The target is a DUF6221 family protein from Nocardia.

Target sequence: MTIEEFIEARLAEDEQIAQAAAGAPWSAPMPPWVHVEAKAIAADKERLGHLGYVGTIDRDIDRTHVIRHDPAHVLRQCAALRTALKTGKTTKEIAAIWSDHSDYEPGWMTDTE

Starting antibody Fv, numbered sequentially along each chain: VH: EVQLQQSGAELVKPGASVKLSCTASGFNITEVFMHWVKQRPEKGLEWIGRINTYVNRTKYDPKFQDKATITADTSSNTAYLQLSSLTSEDTAVYYCAGQVSRYIEYWGQGTTLTVSS VL: DIQMTQSPASLSASVGETVTITCRASGNIDNRLAWYQQKQGKSPQLLVYNANSLEDGVPSRFSGSGSGTQYSLKINSLQPEDFGSYYCQHTKTPLTTFGGGTKLEIK

Here is the predicted structure of the unmutated complex.
Amino acid sequence: MTIEEFIEARLAEDEQIAQAAAGAPWSAPMPPWVHVEAKAIAADKERLGHLGYVGTIDRDIDRTHVIRHDPAHVLRQCAALRTALKTGKTTKEIAAIWSDHSDYEPGWMTDTE
Amino acid sequence: EVQLQQSGAELVKPGASVKLSCTASGFNITEVFMHWVKQRPEKGLEWIGRINTYVNRTKYDPKFQDKATITADTSSNTAYLQLSSLTSEDTAVYYCAGQVSRYIEYWGQGTTLTVSS
Amino acid sequence: DIQMTQSPASLSASVGETVTITCRASGNIDNRLAWYQQKQGKSPQLLVYNANSLEDGVPSRFSGSGSGTQYSLKINSLQPEDFGSYYCQHTKTPLTTFGGGTKLEIK
């Protein structure tokens, strides 16, 4: 598996999960709950029609982390990473986002051939 | 030439701790996962754990979770294995090993640890 | 956790014979398997990676095979330098394990 194939597989997985997840933005109007904002539900009523609730997270700081990384945020990150990948200059750093993945090869951090 | 040079033999008493070292030459340790492997004479190879030095994260076999601590110092290009609360069952040869791909490609020469009263 | 069961534990054979060593994984490892040779008093050395790919410098009389949970190392026409211990290792997950080893002795 090439480093580019590895990155593409990881991005595709993140995009697929984010596209299937509850809409965005997420917010925490009343601890401990995390919700999809009402405006986002209205814009995608066919998919989200019965869902405003995402889950509960007890600690304030953990809840802040979660709502900051909602599905729309993840999709924007993936798009930015795909643009950066096309330059060919940050490929090894992008792969290292997933350095704990079982298909990751630490030798990819070696400078180019 | 790629080499992993391990520290010399150790003779220690039960209950003590020891820190074994493994110094890389010919490559930067941030370009490998560094593994530690135990071998007793009548037993085979036992994987202890590894360190991902780029993100400074370790993984351990559960049986070594409370026995071993793996660290690295990228400035000296050296990985370490610390073993605590030593018993006679810790008497073995300990290898460091470098993973560049998905498999271990490089092995140190081994360090013999003898735990004896 | 995926456990590796290697057999036989020991094997006696003559120069010129063909031998087979096997490893069984407790779950599917998708050919993420390596074979190592360790000669007495020496460090292990990689022989085979990805279940069936020979490491550079390894003689063609060595071959790896298998899929899923069943894997084998075959050594055709044994030479005196082939005697020693052999280990399989899976790398399917970050929590990797070795097989119990096979000691190959001259008969």

All structures and effects here are computed, not measured, with each outcome resting on a structure prediction model's score for the interface.

Step 1 is VH R102A. This CDR-H3 arginine forms a salt bridge with target D103 and packs against D103 and E105. Predicted binding is much weaker, and no reliable pose emerges. Alanine probably lacks both the charge and the reach for this acidic loop. The starting design remains the baseline.

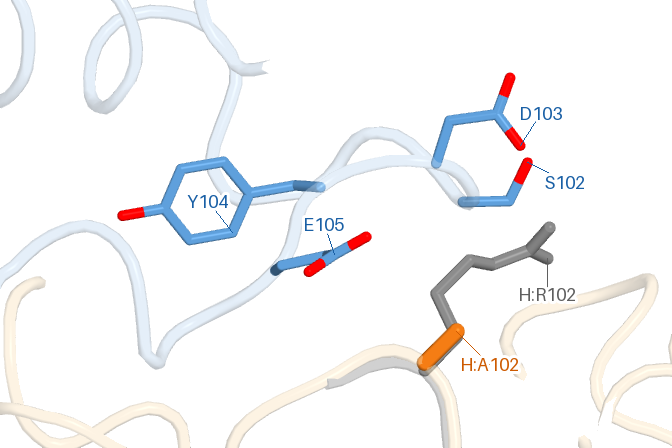
VH R102A is overlaid on the baseline pose near target D103 and E105, with the old side chain gray, the new one orange and target residues blue. In every panel, a dashed line is a polar contact in that particular model; some don't hold up in repeat predictions, and the text doesn't count them.

Step 2 tries VH S101F, at a CDR-H3 serine that only grazes target Y104, E105 and P106. The variant underperforms badly in silico and is dropped. The model cannot place it with confidence, perhaps because there is no room for a ring.

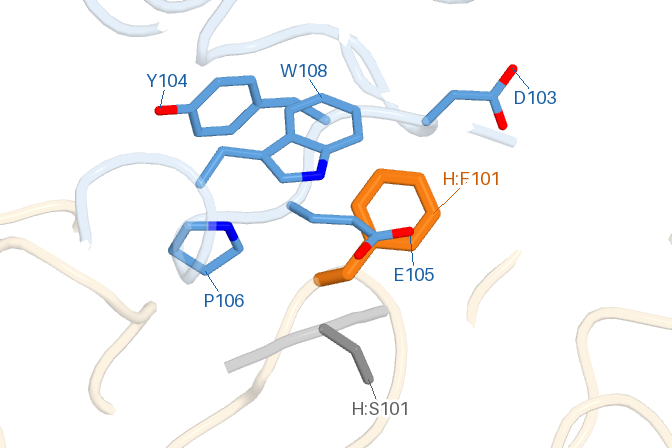
VH S101F is overlaid on the baseline pose near target Y104, E105 and P106.

Step 3 combines VH V32S+Y54F+R57E+V100R. In CDR-H1, V32 brushes target P106. In CDR-H2, Y54 rests on target A96 and M109, and R57 pairs with target D100. In CDR-H3, V100 makes a backbone hydrogen bond with target G107.

The modelled interaction gets much stronger, and all four edits enter the baseline. VH S32 still only brushes P106, VH F54 adds packing on target E93, and VH R100 keeps the backbone bond while reaching target T110. VH E57 puts a like charge beside target D100, but VH K59 now forms a salt bridge with that aspartate. VH E31 also gains a hydrogen bond to T110, and VH F33 packs on target S99. The added contacts may outweigh the repulsion, though no single edit can be credited.

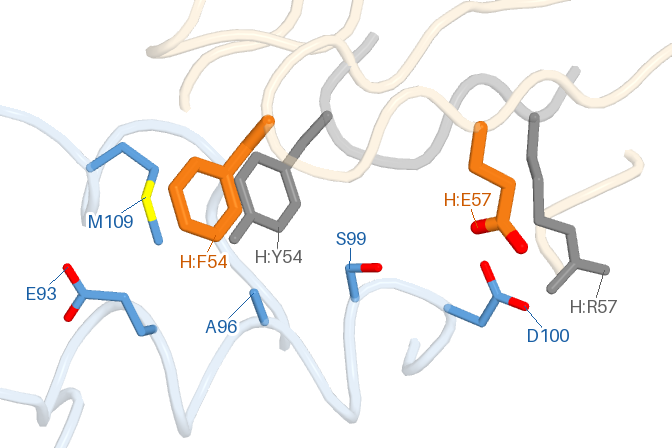
VH Y54F+R57E is shown with target E93, A96, D100 and M109.

Step 4, VH F33R, replaces a CDR-H1 ring lying against target S99, Y104 and P106. It is predicted to weaken binding sharply, with no dependable pose, and is discarded. A flexible, charged chain is probably a poor match for tyrosine and proline rings.

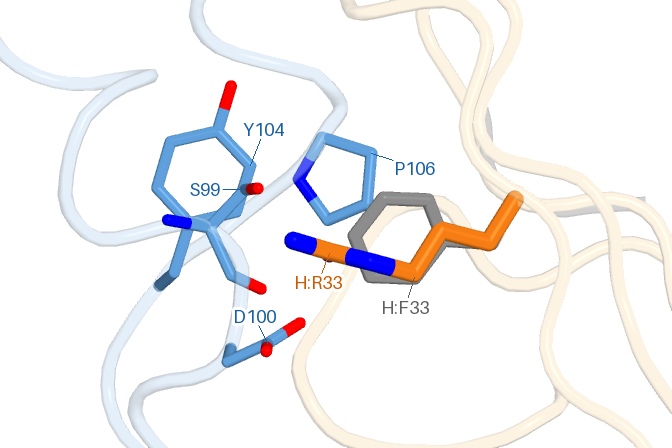
VH F33R is overlaid on the baseline pose near target S99, Y104 and P106.

Step 5 changes the same phenylalanine with VH F33H. The result is inferior by the score, so F33 stays. Histidine keeps the P106 packing and hydrogen-bonds to the target S99 backbone, but leaves Y104. Small gains elsewhere come with lost contacts to target E93, D100 and S102. A larger, nonpolar ring seems to cover this patch better.

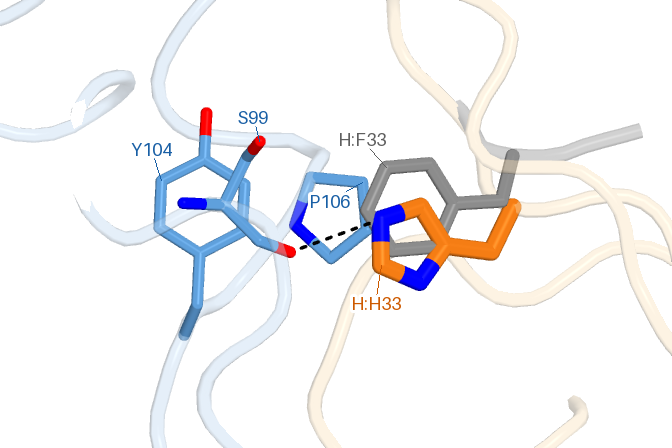
VH F33H is shown with target S99, Y104 and P106.

Step 6 is VH E57Y, at the glutamate close to the like-charged target D100. Predicted binding is far weaker, and E57 is retained. Tyrosine packs on the aspartate and hydrogen-bonds to it, and contacts appear elsewhere with target K92, E105 and M109. However, VH E31 loses its hold on target G107, M109 and T110. The local contacts do not explain the drop, so the cost may lie in disturbing CDR-H1.

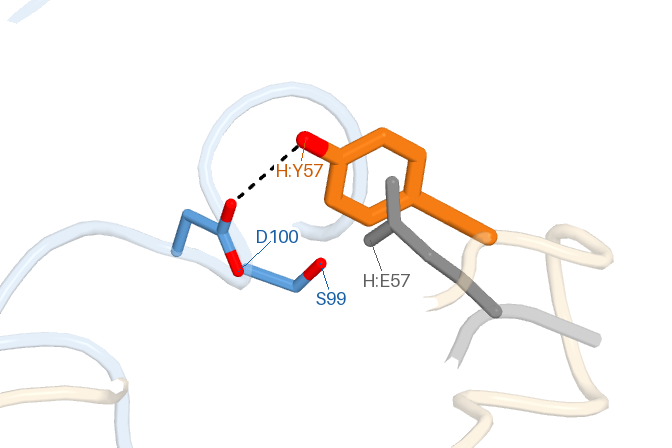
VH E57Y is shown with target S99 and D100.

Step 7 makes VH S32N, where serine just reaches target P106. The modelled interaction is essentially unchanged, and the baseline keeps serine. Asparagine is equally peripheral, which probably explains the tie despite added packing of VH R100 on target G107.

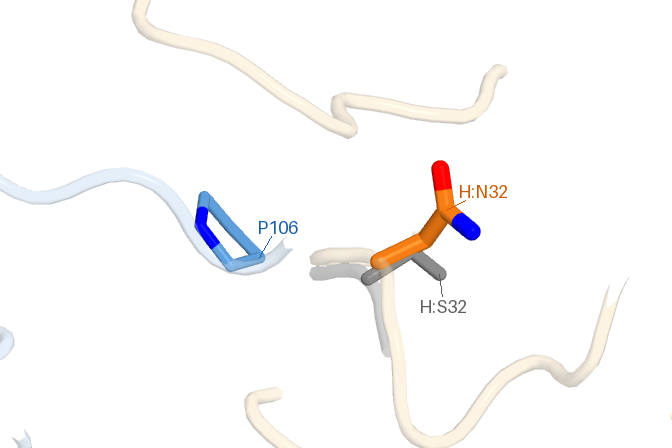
VH S32N is shown with target P106.

Step 8, VH N52H, replaces a CDR-H2 asparagine hydrogen-bonded to target S99. It outperforms the baseline in silico and is carried forward. Histidine packs on target Y104 instead, and VH F54 gains target K92, while VH F33 leaves S99 and VH R100 loses a hydrogen bond to target T110. A ring against the tyrosine may be worth more than the bond to serine.

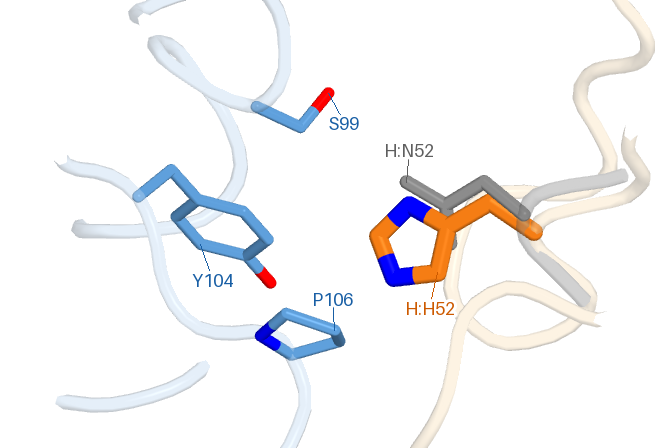
VH N52H is shown with target S99, Y104 and P106.

Step 9 is VH E31Q. This CDR-H1 glutamate bonds backbone to backbone with target G107 and packs on M109 and T110. The modelled interaction gets weaker, so the edit is set aside. Glutamine keeps G107 and M109 and bonds to the M109 backbone, but T110 packing goes, as does the VH F54 contact with target K92. Negative charge may matter here.

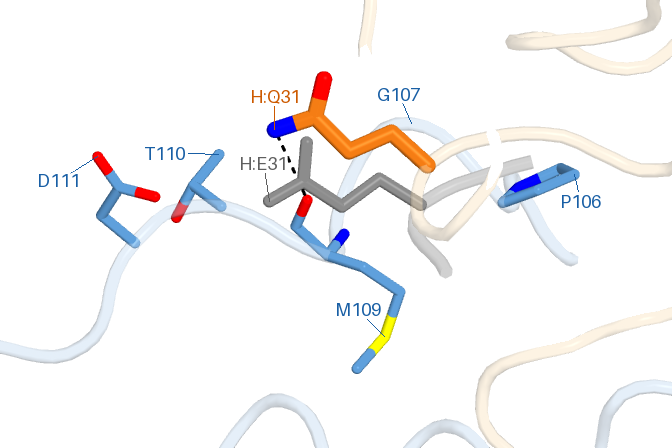
VH E31Q is shown with target G107, M109 and T110.

Step 10 alters the same glutamate with VH E31D. This is predicted to strengthen binding and joins the baseline. Aspartate keeps G107 and T110 and trades M109 packing for a salt bridge with target K92. The target's tail also engages, with E113 making backbone bonds to VH E1 and G26, and T112 touching VH V2. The shorter acid apparently presents its charge better to the lysine.

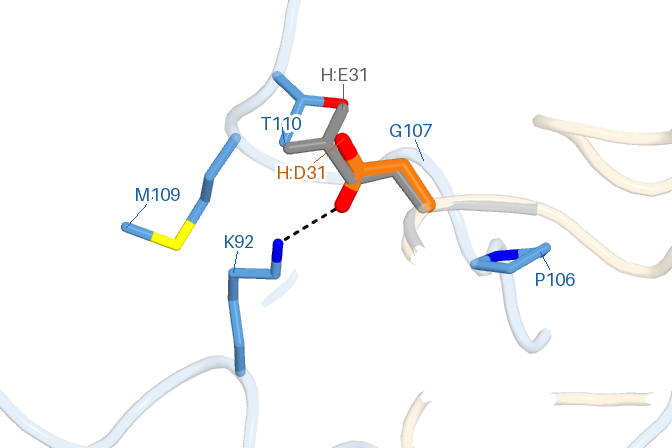
VH E31D is shown with target K92, G107, M109 and T110.

Step 11, VH R50S, removes a CDR-H2 arginine that forms a salt bridge with target D100. The variant is far inferior by the score, yields no trustworthy pose and is dropped. VH K59 alone may not be enough to hold that aspartate, especially with VH E57 nearby.

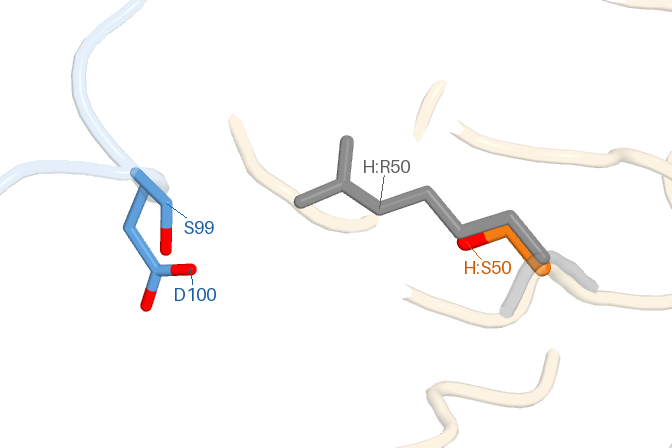
VH R50S is overlaid on the baseline pose near target S99 and D100.

Step 12 is VH R100D. Besides its backbone bond to target G107, the arginine now packs on G107 and T112 and hydrogen-bonds to T110. Predicted binding is much weaker, with the pose unresolved, so arginine stays. Since valine also supports a pose here, the trouble may be an acid facing the acidic tail as well as the lost reach.

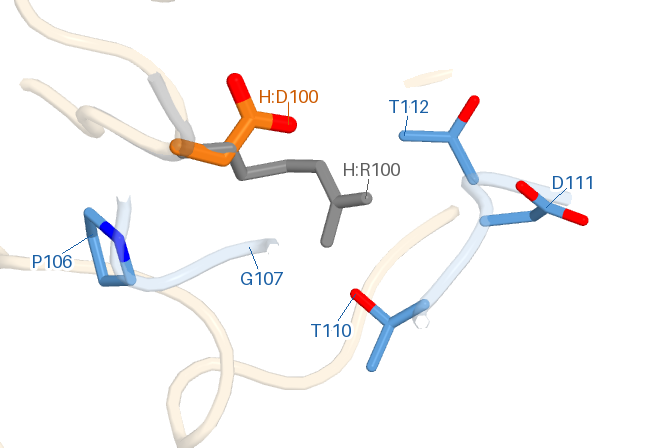
VH R100D is overlaid on the baseline pose near target G107, T110, D111 and T112.

Step 13 joins VH F54K+S101K+Y106A with VL P94K. VH F54 lies on the target helix at K92, E93 and A96. VH S101 skims target Y104 to P106, VH Y106 skims target T112, and VL P94 in CDR-L3 packs on target D100.

The set underperforms heavily in silico and is discarded. The Fv docks differently, with VH K54 pairing with target E105, VH K101 contacting target D100 and VH A106 making no lasting contact. VL K94 lies along target G107 and M109 to D111, forming a salt bridge with D111 but approaching the like-charged K92. The lysines may favor a poorer arrangement, though the effects cannot be separated.

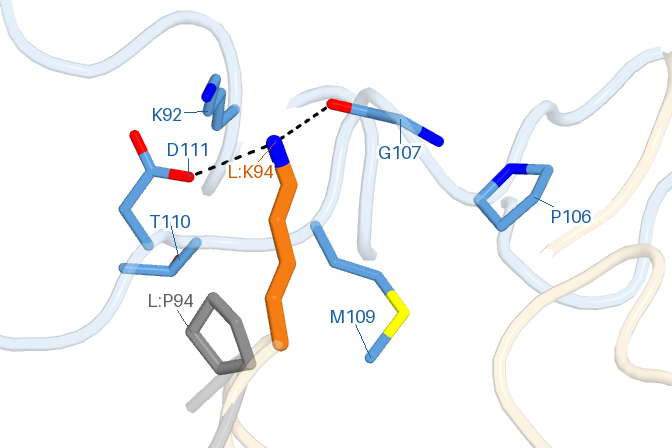
VL P94K is shown with the old binder overlaid on the new pose, near target K92, G107 and M109 to D111.

Step 14 tries VH D31Y, at the aspartate contacting target K92, G107 and T110. The modelled interaction gets far weaker and no clear pose remains, so aspartate is kept. Tyrosine, like glutamine, lacks the charge, and its bulk may also crowd the loop.

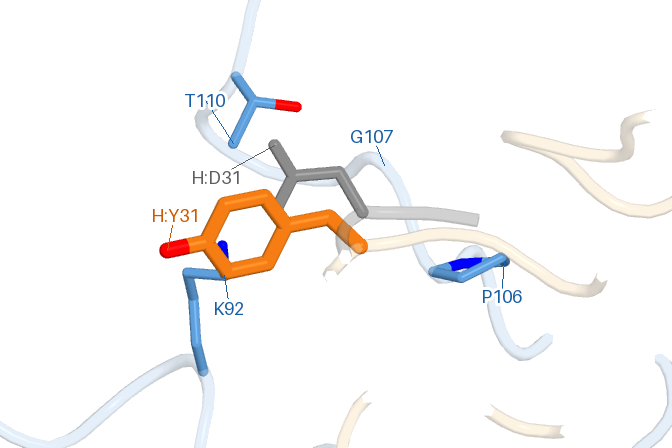
VH D31Y is overlaid on the baseline pose near target K92, G107 and T110.

Step 15 combines VH G26S+F33M+K59R+R102Y. G26 bonds to the target E113 backbone, F33 covers target Y104 and P106, and K59 and R102 pair with target D100 and D103, respectively. The combination is predicted to weaken binding greatly, gives no reliable pose and is dropped. Losing F33 and R102 is a plausible cause given the single edits there, but blame cannot be assigned.

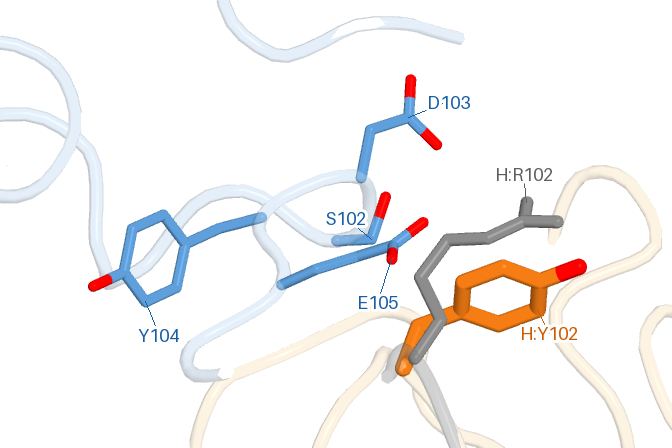
VH R102Y is overlaid on the baseline pose near target D103 and E105.

Step 16 is VH G26V+S32R+F33L+R50P. G26 and F33 have the same partners as before, S32 brushes target P106, and R50 pairs with target D100. Predicted binding is far weaker, the pose is uncertain and the baseline stands. The ring and salt bridge are both removed, and proline may distort CDR-H2, though none of these effects is isolated.

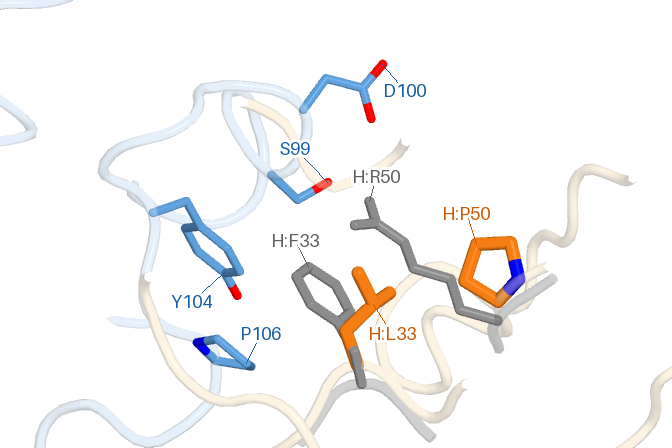
VH F33L+R50P is overlaid on the baseline pose near target D100, Y104 and P106.

The best design comes from step 10 and carries VH E31D+V32S+N52H+Y54F+R57E+V100R. Its interface is confidently modelled, and its predicted binding is much stronger than that of the starting Fv.

Final sequence: VH: EVQLQQSGAELVKPGASVKLSCTASGFNITDSFMHWVKQRPEKGLEWIGRIHTFVNETKYDPKFQDKATITADTSSNTAYLQLSSLTSEDTAVYYCAGQRSRYIEYWGQGTTLTVSS VL: DIQMTQSPASLSASVGETVTITCRASGNIDNRLAWYQQKQGKSPQLLVYNANSLEDGVPSRFSGSGSGTQYSLKINSLQPEDFGSYYCQHTKTPLTTFGGGTKLEIK

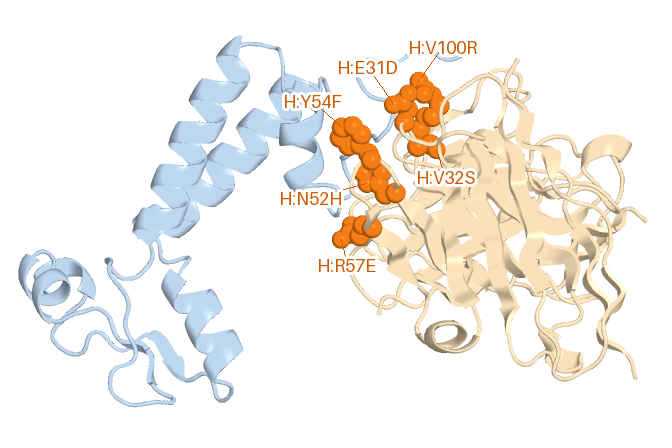
The final complex is shown with the target pale blue, the binder pale orange and side chains that differ from the start as orange spheres.

Against this target, the predictions favor positive side chains facing the acidic loop: VH R50 and K59 at target D100, and VH R102 and VL R32 at target D103. They favor rings at target Y104 and P106, with phenylalanine at VH 33 and histidine at VH 52. VH 31 does best as a short acid that reaches target K92 while keeping its backbone bond to G107. VH R100 follows the target's tail and VH F54 covers the helix, though both arrive in a combined edit. VH 32 accepts serine or asparagine.

The predictions argue against trimming VH R50 or R102, making VH 33 polar or charged, removing the acid at VH 31, adding one at VH 100, or placing a bulky ring at VH 101. They also prefer glutamate to tyrosine at VH 57, so an apparent charge clash is best judged alongside the rest of the interface.